Designing a minibinder against an Xre/MbcA/ParS-like antitoxin domain

A tryptophan, set in a helix among aromatic, aliphatic and charged neighbors, marks the site studied here. The target is an antitoxin Xre/MbcA/ParS-like toxin-binding domain-containing protein from Cytophagales, and the binder is a helical miniprotein of 70 residues. All structures and binding effects are computed; nothing comes from experiment.

Target sequence: MATISQPPAQGSSPASARRRVTQPAGPAKTAYQPQRATSFAIIEQAQKGVPTQQVDQLAELLGISFKEMAIVLQVAERTLHRFRSEGQLDQQTSERLLLLENLTAHGLLVFDGRAEALADWLRYPLRELKGQAPLQWLNTISGFSLVDDVLTRIEYGVYS

Starting binder: MTLKELYEAAMSANPEFSPMEKVRVFREGFRKMKDDSPSFKRVHFALLDVLADPTPENREAFAEAVKAAD

The predicted pose of the binder on its target:
Amino acid sequence: MATISQPPAQGSSPASARRRVTQPAGPAKTAYQPQRATSFAIIEQAQKGVPTQQVDQLAELLGISFKEMAIVLQVAERTLHRFRSEGQLDQQTSERLLLLENLTAHGLLVFDGRAEALADWLRYPLRELKGQAPLQWLNTISGFSLVDDVLTRIEYGVYS
Amino acid sequence: MTLKELYEAAMSANPEFSPMEKVRVFREGFRKMKDDSPSFKRVHFALLDVLADPTPENREAFAEAVKAAD
């Protein structure tokens, strides 16, 4: 008997795994659905460079400003504007964006596709994060792992 | 069904369940509710805190958030 044969992280509900539980308002806009990726996939996509449009899609989904996104990506706002005109991110910026996308996909799973609740949570101070919001930690690479560990604990709960 | 009713149902469920297994029962019912009121959000985040870190402080905060909800 496998005790973890049906983790809730697998797309048993398309709204919770691939698309948000929230209902789309209609076909006015293509729904952006971040997906979990393996380290190999993240490396390959970063080496190719990620389309800058994905920055705007993630920022809209997470309810973060252009300034906040520049901080997460560790680039000046002017540099991020340049990437918009070029259409593609460089490798380092692409990797940070893909780490954020991966974290977002995990967060949407934990929040049952409720993107607004995930966005609110990113700004909610957590005791286990030294009284700071998850978003405040995403200006470092280690911060992505730190926040993802919180999501993992929430996802599985405490069974012992 | 109210958040308080869900909480009481979950806490009185199977007597063999650990306290955190009862919190998981609450979460399963909570996932089916559709509400975005401020009190619902406070219960949601308090629930996530106790799931991430089941300290006595977080358990009490969760119970208090449910008690304060309408």

Each round makes substitutions in the reference, the best design so far, and is compared with it.

1. What does D36E + H44E do, when the binder's loop residue Asp36 has no lasting contact and its His44, in helix 3, rests on the target's Phe111? The pair is predicted to boost binding and becomes the reference. Glu44 forms a salt bridge with the target's Arg114, while Glu36 stays free and the binder's Met33 and Pro54 lose their contacts. Charge pairing is the likely gain, though neither substitution is tested alone.

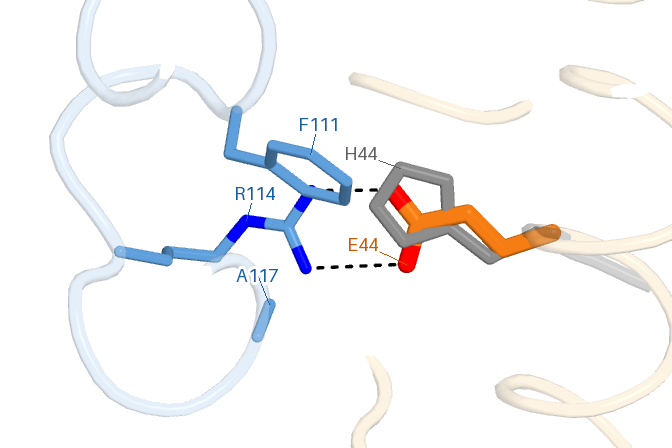
H44E beside the target's Phe111, Arg114 and Ala117, with the old side chain gray, the new one orange and target residues blue. Here and below, any dashes link polar atoms that lie close in one sampled model; only those that persist from model to model count as bonds in the text.

2. How does R24I + E44R fare, given that Arg24 in binder helix 2 hydrogen-bonds to the target backbone at Arg153, Ile154 and Glu155, and Glu44 pairs with Arg114? Predicted binding is much weaker, and the reference stands. No reliable complex emerges. Isoleucine's side chain cannot donate hydrogen bonds, and Arg44 would face another positive charge, so either could be responsible.

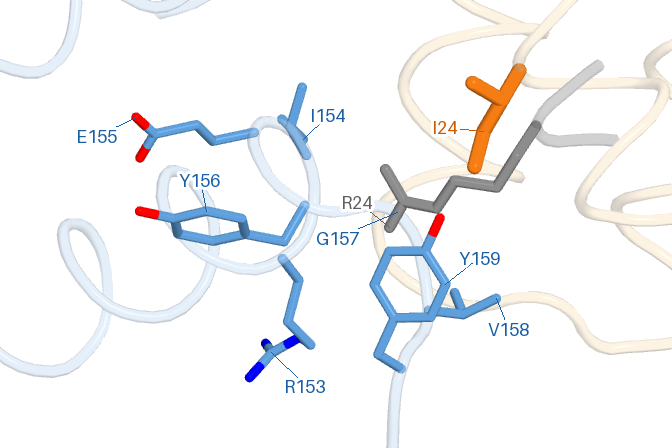
R24I and the target stretch from Arg153 to Tyr159.

3. The binder's Phe45, in helix 3, nestles among the target's Phe111, Asp120, Trp121 and Tyr124, while its Ala52 touches Ile154 and makes a backbone hydrogen bond to Arg153. What follows from F45L + A52K? The calculation strongly disfavors it, and it is dropped. The binder's placement becomes uncertain. Leucine may fill the aromatic pocket poorly, or lysine may crowd the area near Arg153.

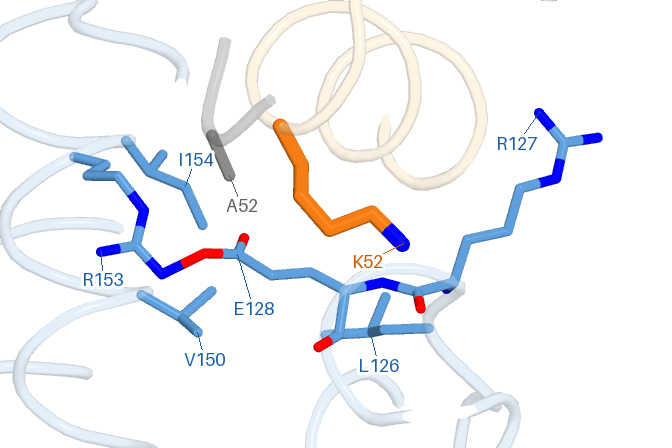
A52K near the target's Glu128, Val150, Arg153 and Ile154.

4. Asp49 in binder helix 3 forms a salt bridge with the target's Arg127 but also lies near the negative Glu128. What is the effect of D49S? The design is predicted to bind much better and takes over as the reference. Ser49 hydrogen-bonds to Glu128. Replacing repulsion with a hydrogen bond apparently outweighs losing both the salt bridge and the bond from the binder's Asn58 to Arg127.

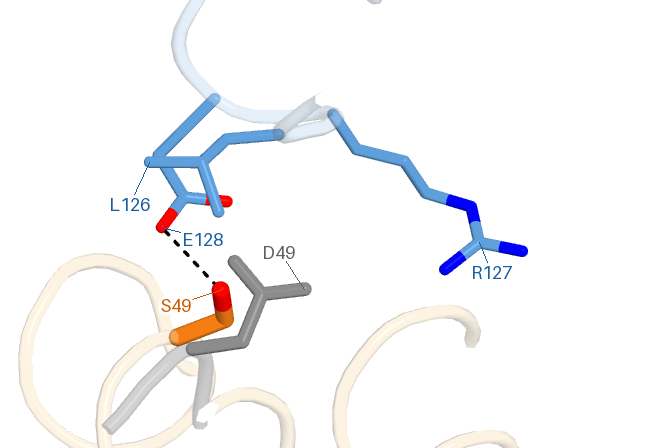
D49S beside the target's Leu126, Arg127 and Glu128.

5. What happens when F45Q puts an amide where the binder's ring meets Phe111, Asp120, Trp121 and Tyr124? It is predicted to diminish binding sharply and is not kept. Gln45 reaches only Trp121 and Tyr124, and the binder's Lys41 stops leaning on Asp120. A flexible polar chain is probably a poor match for these aromatic walls.

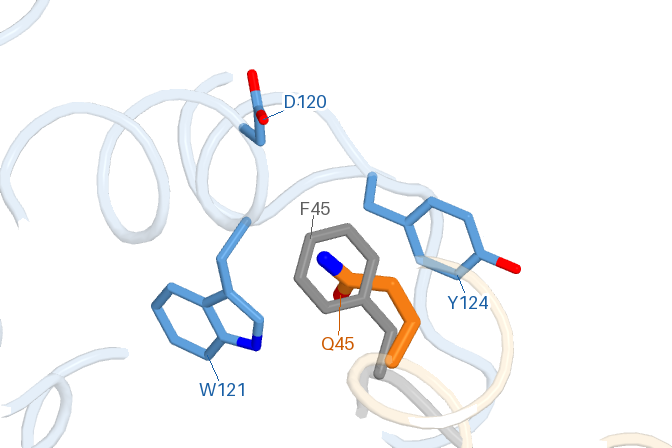
F45Q with the target's Asp120, Trp121 and Tyr124, the old binder overlaid on the new pose.

6. The binder's Glu44 now touches Phe111 as well as pairing with Arg114, and Phe45 occupies its pocket. How does E44R + F45R compare? Predicted binding is far weaker, so the reference is unchanged. Arg44 keeps Phe111 but sits near the like-charged Arg114, and Arg45 retains only Tyr124. Repulsion and lost packing could both contribute.

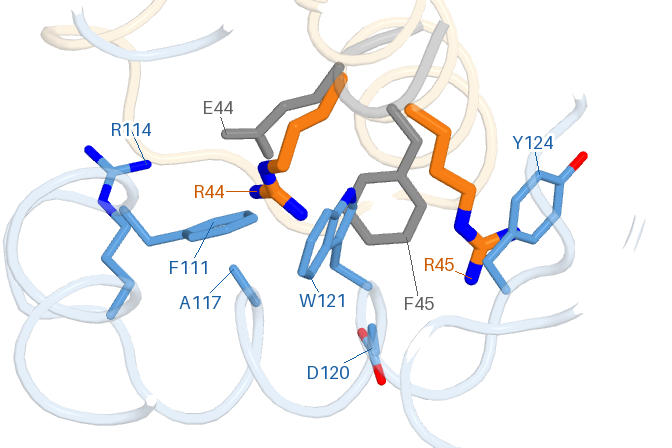
E44R + F45R among the target's Phe111, Arg114, Asp120, Trp121 and Tyr124.

7. What comes of R24W + S49A, with the binder's Arg24 now only grazing target residues Arg153 to Gly157 and its Ser49 bonded to Glu128? The pair is strongly disfavored by the calculation and set aside. Trp24 merely brushes much the same stretch, and Ala49 has no hydroxyl to offer Glu128. The binder's Arg27 also loses a hydrogen bond to the Val110 backbone, and its Leu51 leaves Ile154. The missing hydroxyl is one plausible cause, but the tryptophan may matter too.

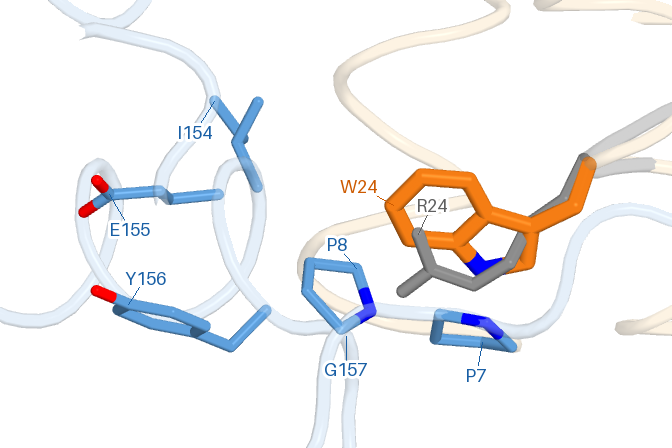
R24W near the target's Ile154 to Gly157, the old binder overlaid on the new pose.

8. Arg31 in binder helix 2 makes a salt bridge with the target's Asp112, and Phe45 lies against Trp121 and its neighbors. What does R31F + F45Y bring? It is predicted to bind far worse and is discarded. The complex cannot be modelled with confidence. Removing a charge pair and adding a hydroxyl to the pocket are both suspects.

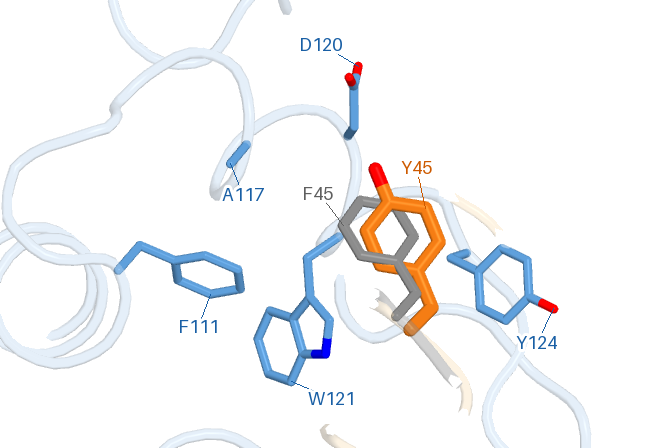
F45Y with the target's Phe111, Ala117, Asp120, Trp121 and Tyr124.

9. And what of F45Y + A52I, which alters the same pocket residue and the binder alanine whose backbone bonds to Arg153? Predicted binding is again much weaker, and the reference holds. No dependable pose is found. A branched side chain may not fit at position 52, but its effect cannot be separated from the tyrosine's.

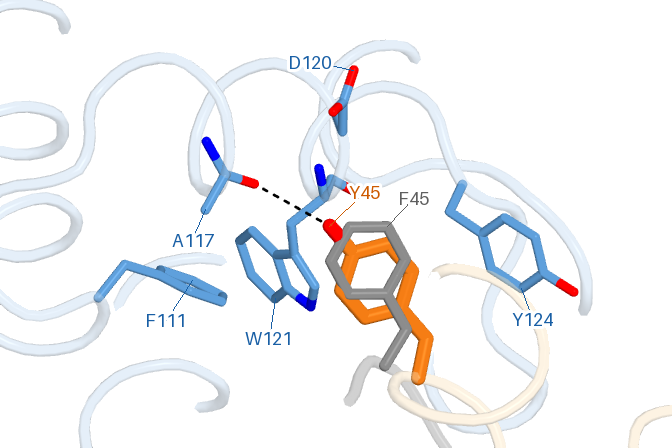
F45Y amid the target's Phe111, Asp120, Trp121 and Tyr124.

10. What does F45Y do alone, adding just a hydroxyl to the binder ring held by Phe111, Asp120, Trp121 and Tyr124? It is predicted to diminish binding greatly and is not retained. Tyr45 keeps only Trp121 and Tyr124, while the binder's Lys41 and Glu44 lose their packing against Asp120 and Phe111, respectively. The pocket seems to lack room or a partner for the hydroxyl. Tyrosine could thus account for the previous two results, leaving Phe31 and Ile52 unjudged.

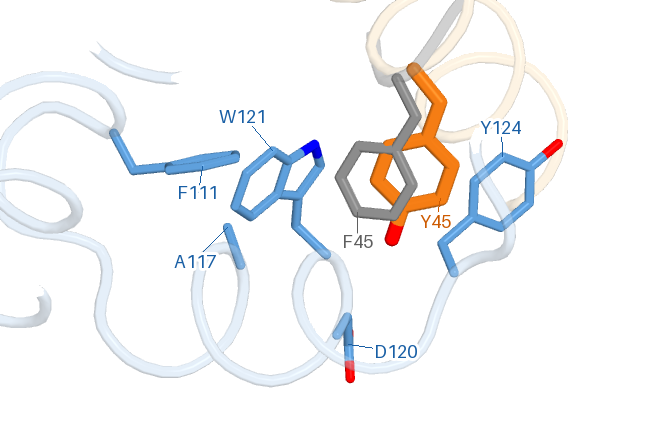
The single substitution F45Y, with the target's Phe111, Asp120, Trp121 and Tyr124.

11. Arg42 in binder helix 3 just skims the target's Tyr124, and Ala61 in helix 4 skims Arg127. How does R42A + A61M turn out? The design is predicted to bind worse and is left behind. Neither new residue holds a contact, and the binder shifts: its Pro19, Met20 and Arg24 engage Gly157, Val110 and Leu109, while the Arg31 bridge to Asp112 breaks. That loss may matter, but the contacts do not explain the shift.

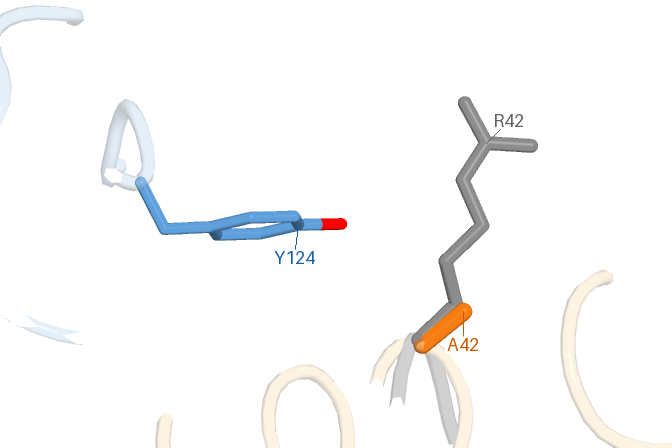
R42A next to the target's Tyr124.

12. What results from F45H + L48I, changing both the pocket ring and the helix 3 leucine that spans the target's Phe111 and Ile154? The calculation disfavors it heavily, and the reference remains. Ile48 keeps both partners and adds Trp121, but His45 holds only Tyr124, and the binder's Ser49 loses its bond to Glu128. The smaller polar ring and the altered branching may together unseat the helix.

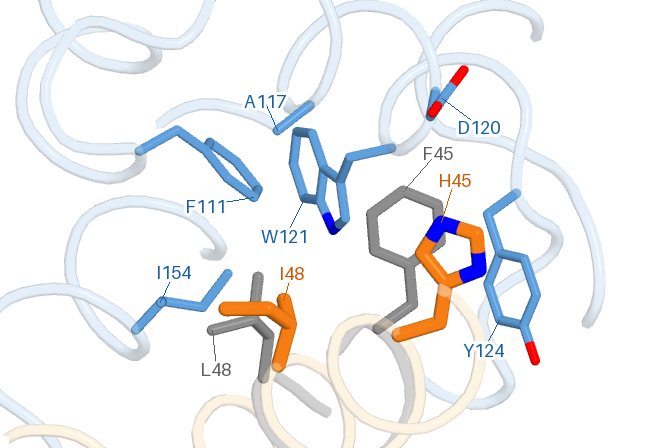
F45H + L48I with the target's Phe111, Trp121, Tyr124 and Ile154.

13. Neither Phe30 in binder helix 2 nor Arg59 in helix 4 keeps contact with the target. What does F30L + R59F do? Predicted binding is stronger, and this becomes the reference. The new residues also stay off the target, though the binder's Lys41 gains contact with Ala117. Adjusted packing within the binder is conceivable, but the contacts do not establish a cause.

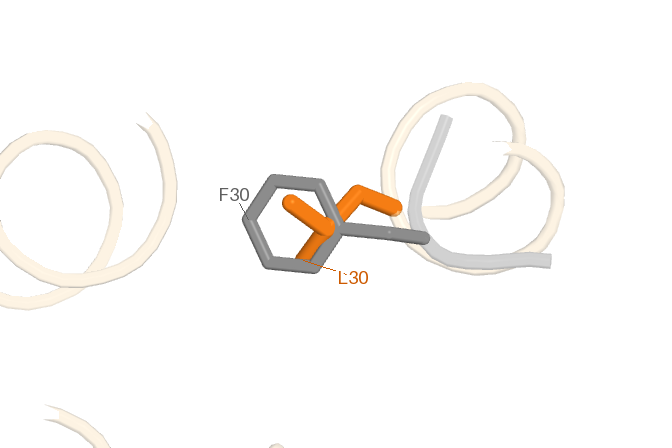
F30L, with no target residue close enough to draw.

14. Arg27 in binder helix 2 hydrogen-bonds to the backbone of the target's Val110, and Phe40 in helix 3 lightly touches Arg114. How does R27I + F40E perform? It is predicted to bind much worse and is dropped. Neither replacement engages the target, and the binder's Lys41 and Glu44 slip off Ala117 and Phe111. The lost hydrogen bond may be responsible, or glutamate may disturb the binder's own packing.

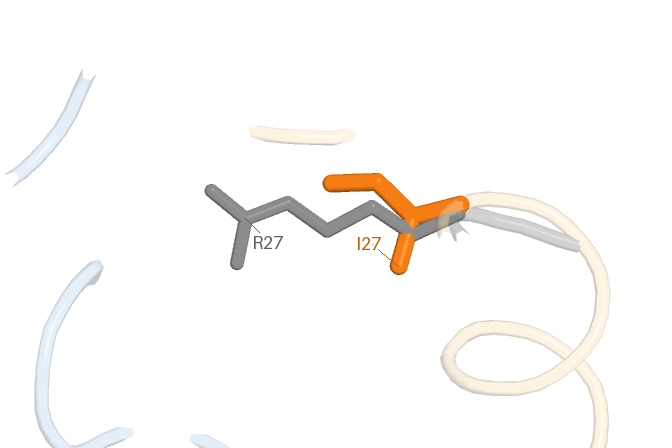
R27I, the old binder overlaid on the new pose, with no target residue near enough to show.

15. What is the effect of R31N + F45I on a binder whose Arg31 pairs with Asp112 and whose Phe45 fills the pocket? It is predicted to diminish binding, so the reference stays. Asn31 scarcely reaches Asp112, and Ile45 meets only Trp121 and Tyr124. The binder's Glu36, which pairs with Arg114 in the reference, loses that bridge and lies near the like-charged Glu116. Poorer charge pairing and pocket filling may share the cost.

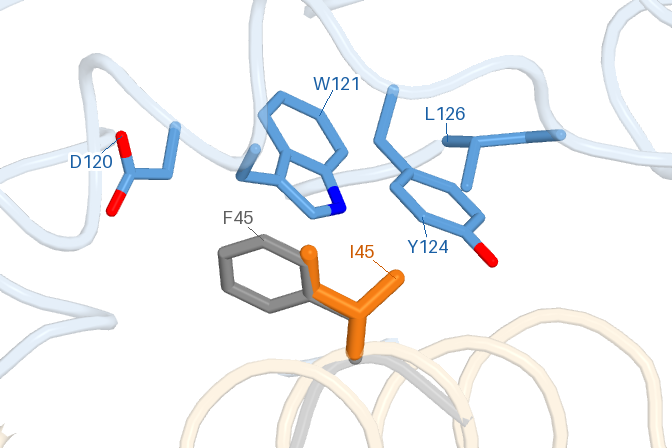
F45I with the target's Asp120, Trp121, Tyr124 and Leu126, the old binder overlaid on the new pose.

16. How does F45H behave alone, replacing the binder ring that contacts Phe111, Asp120, Trp121 and Tyr124? Predicted binding is weaker, and it is not adopted. His45 keeps all but Phe111, while the binder's Lys41 loses packing and its Glu36 again leaves Arg114 for the vicinity of Glu116. A flat ring seems to preserve part of the fit, but histidine is smaller and more polar.

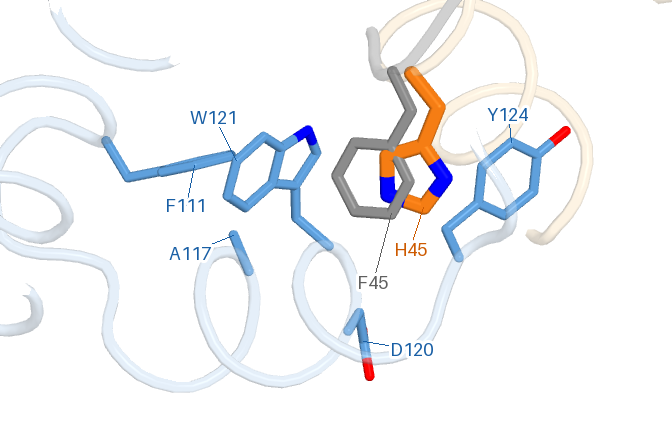
F45H among the target's Phe111, Asp120, Trp121 and Tyr124.

The best design is the one from round 13, carrying F30L + D36E + H44E + D49S + R59F. It is predicted to bind much better than the start, with a confidently modelled interface.

Final binder: MTLKELYEAAMSANPEFSPMEKVRVFREGLRKMKDESPSFKRVEFALLSVLADPTPENFEAFAEAVKAAD

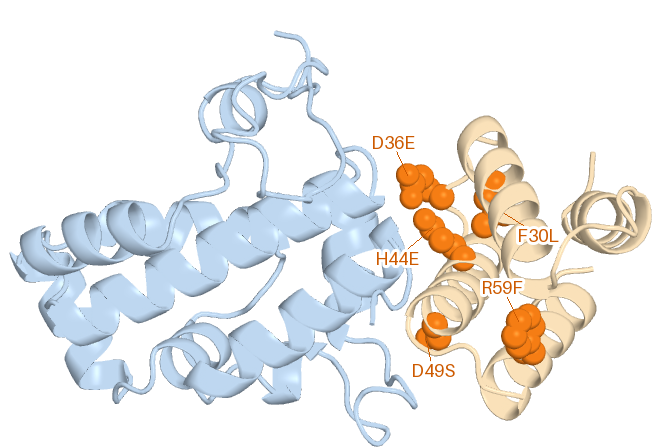
The final complex, target pale blue and binder pale orange, with side chains that differ from the start as orange spheres.

The predictions favor a binder with phenylalanine at position 45, seated among the target's Phe111, Asp120, Trp121 and Tyr124. Every design replacing it is predicted to bind worse, and every replacement that could be placed loses Phe111. Beside it, the binder's Leu48 and Leu51 give nonpolar cover to Ile154, and Ala52 bonds through its backbone to Arg153.

Around this core, the favored design matches charges: binder Glu36 and Glu44 with target Arg114, Arg31 with Asp112, and Lys41 with Asp120. Its Arg27 donates a hydrogen bond to the Val110 backbone. Position 49 is best served by a small neutral donor, serine, facing Glu128.

The clearest things to avoid are aspartate at binder position 49 and tyrosine, glutamine or histidine at 45. Arginine at 44, bulk at 52 and removal of Arg27 or Arg31 also look unfavorable, though these appear only alongside other substitutions.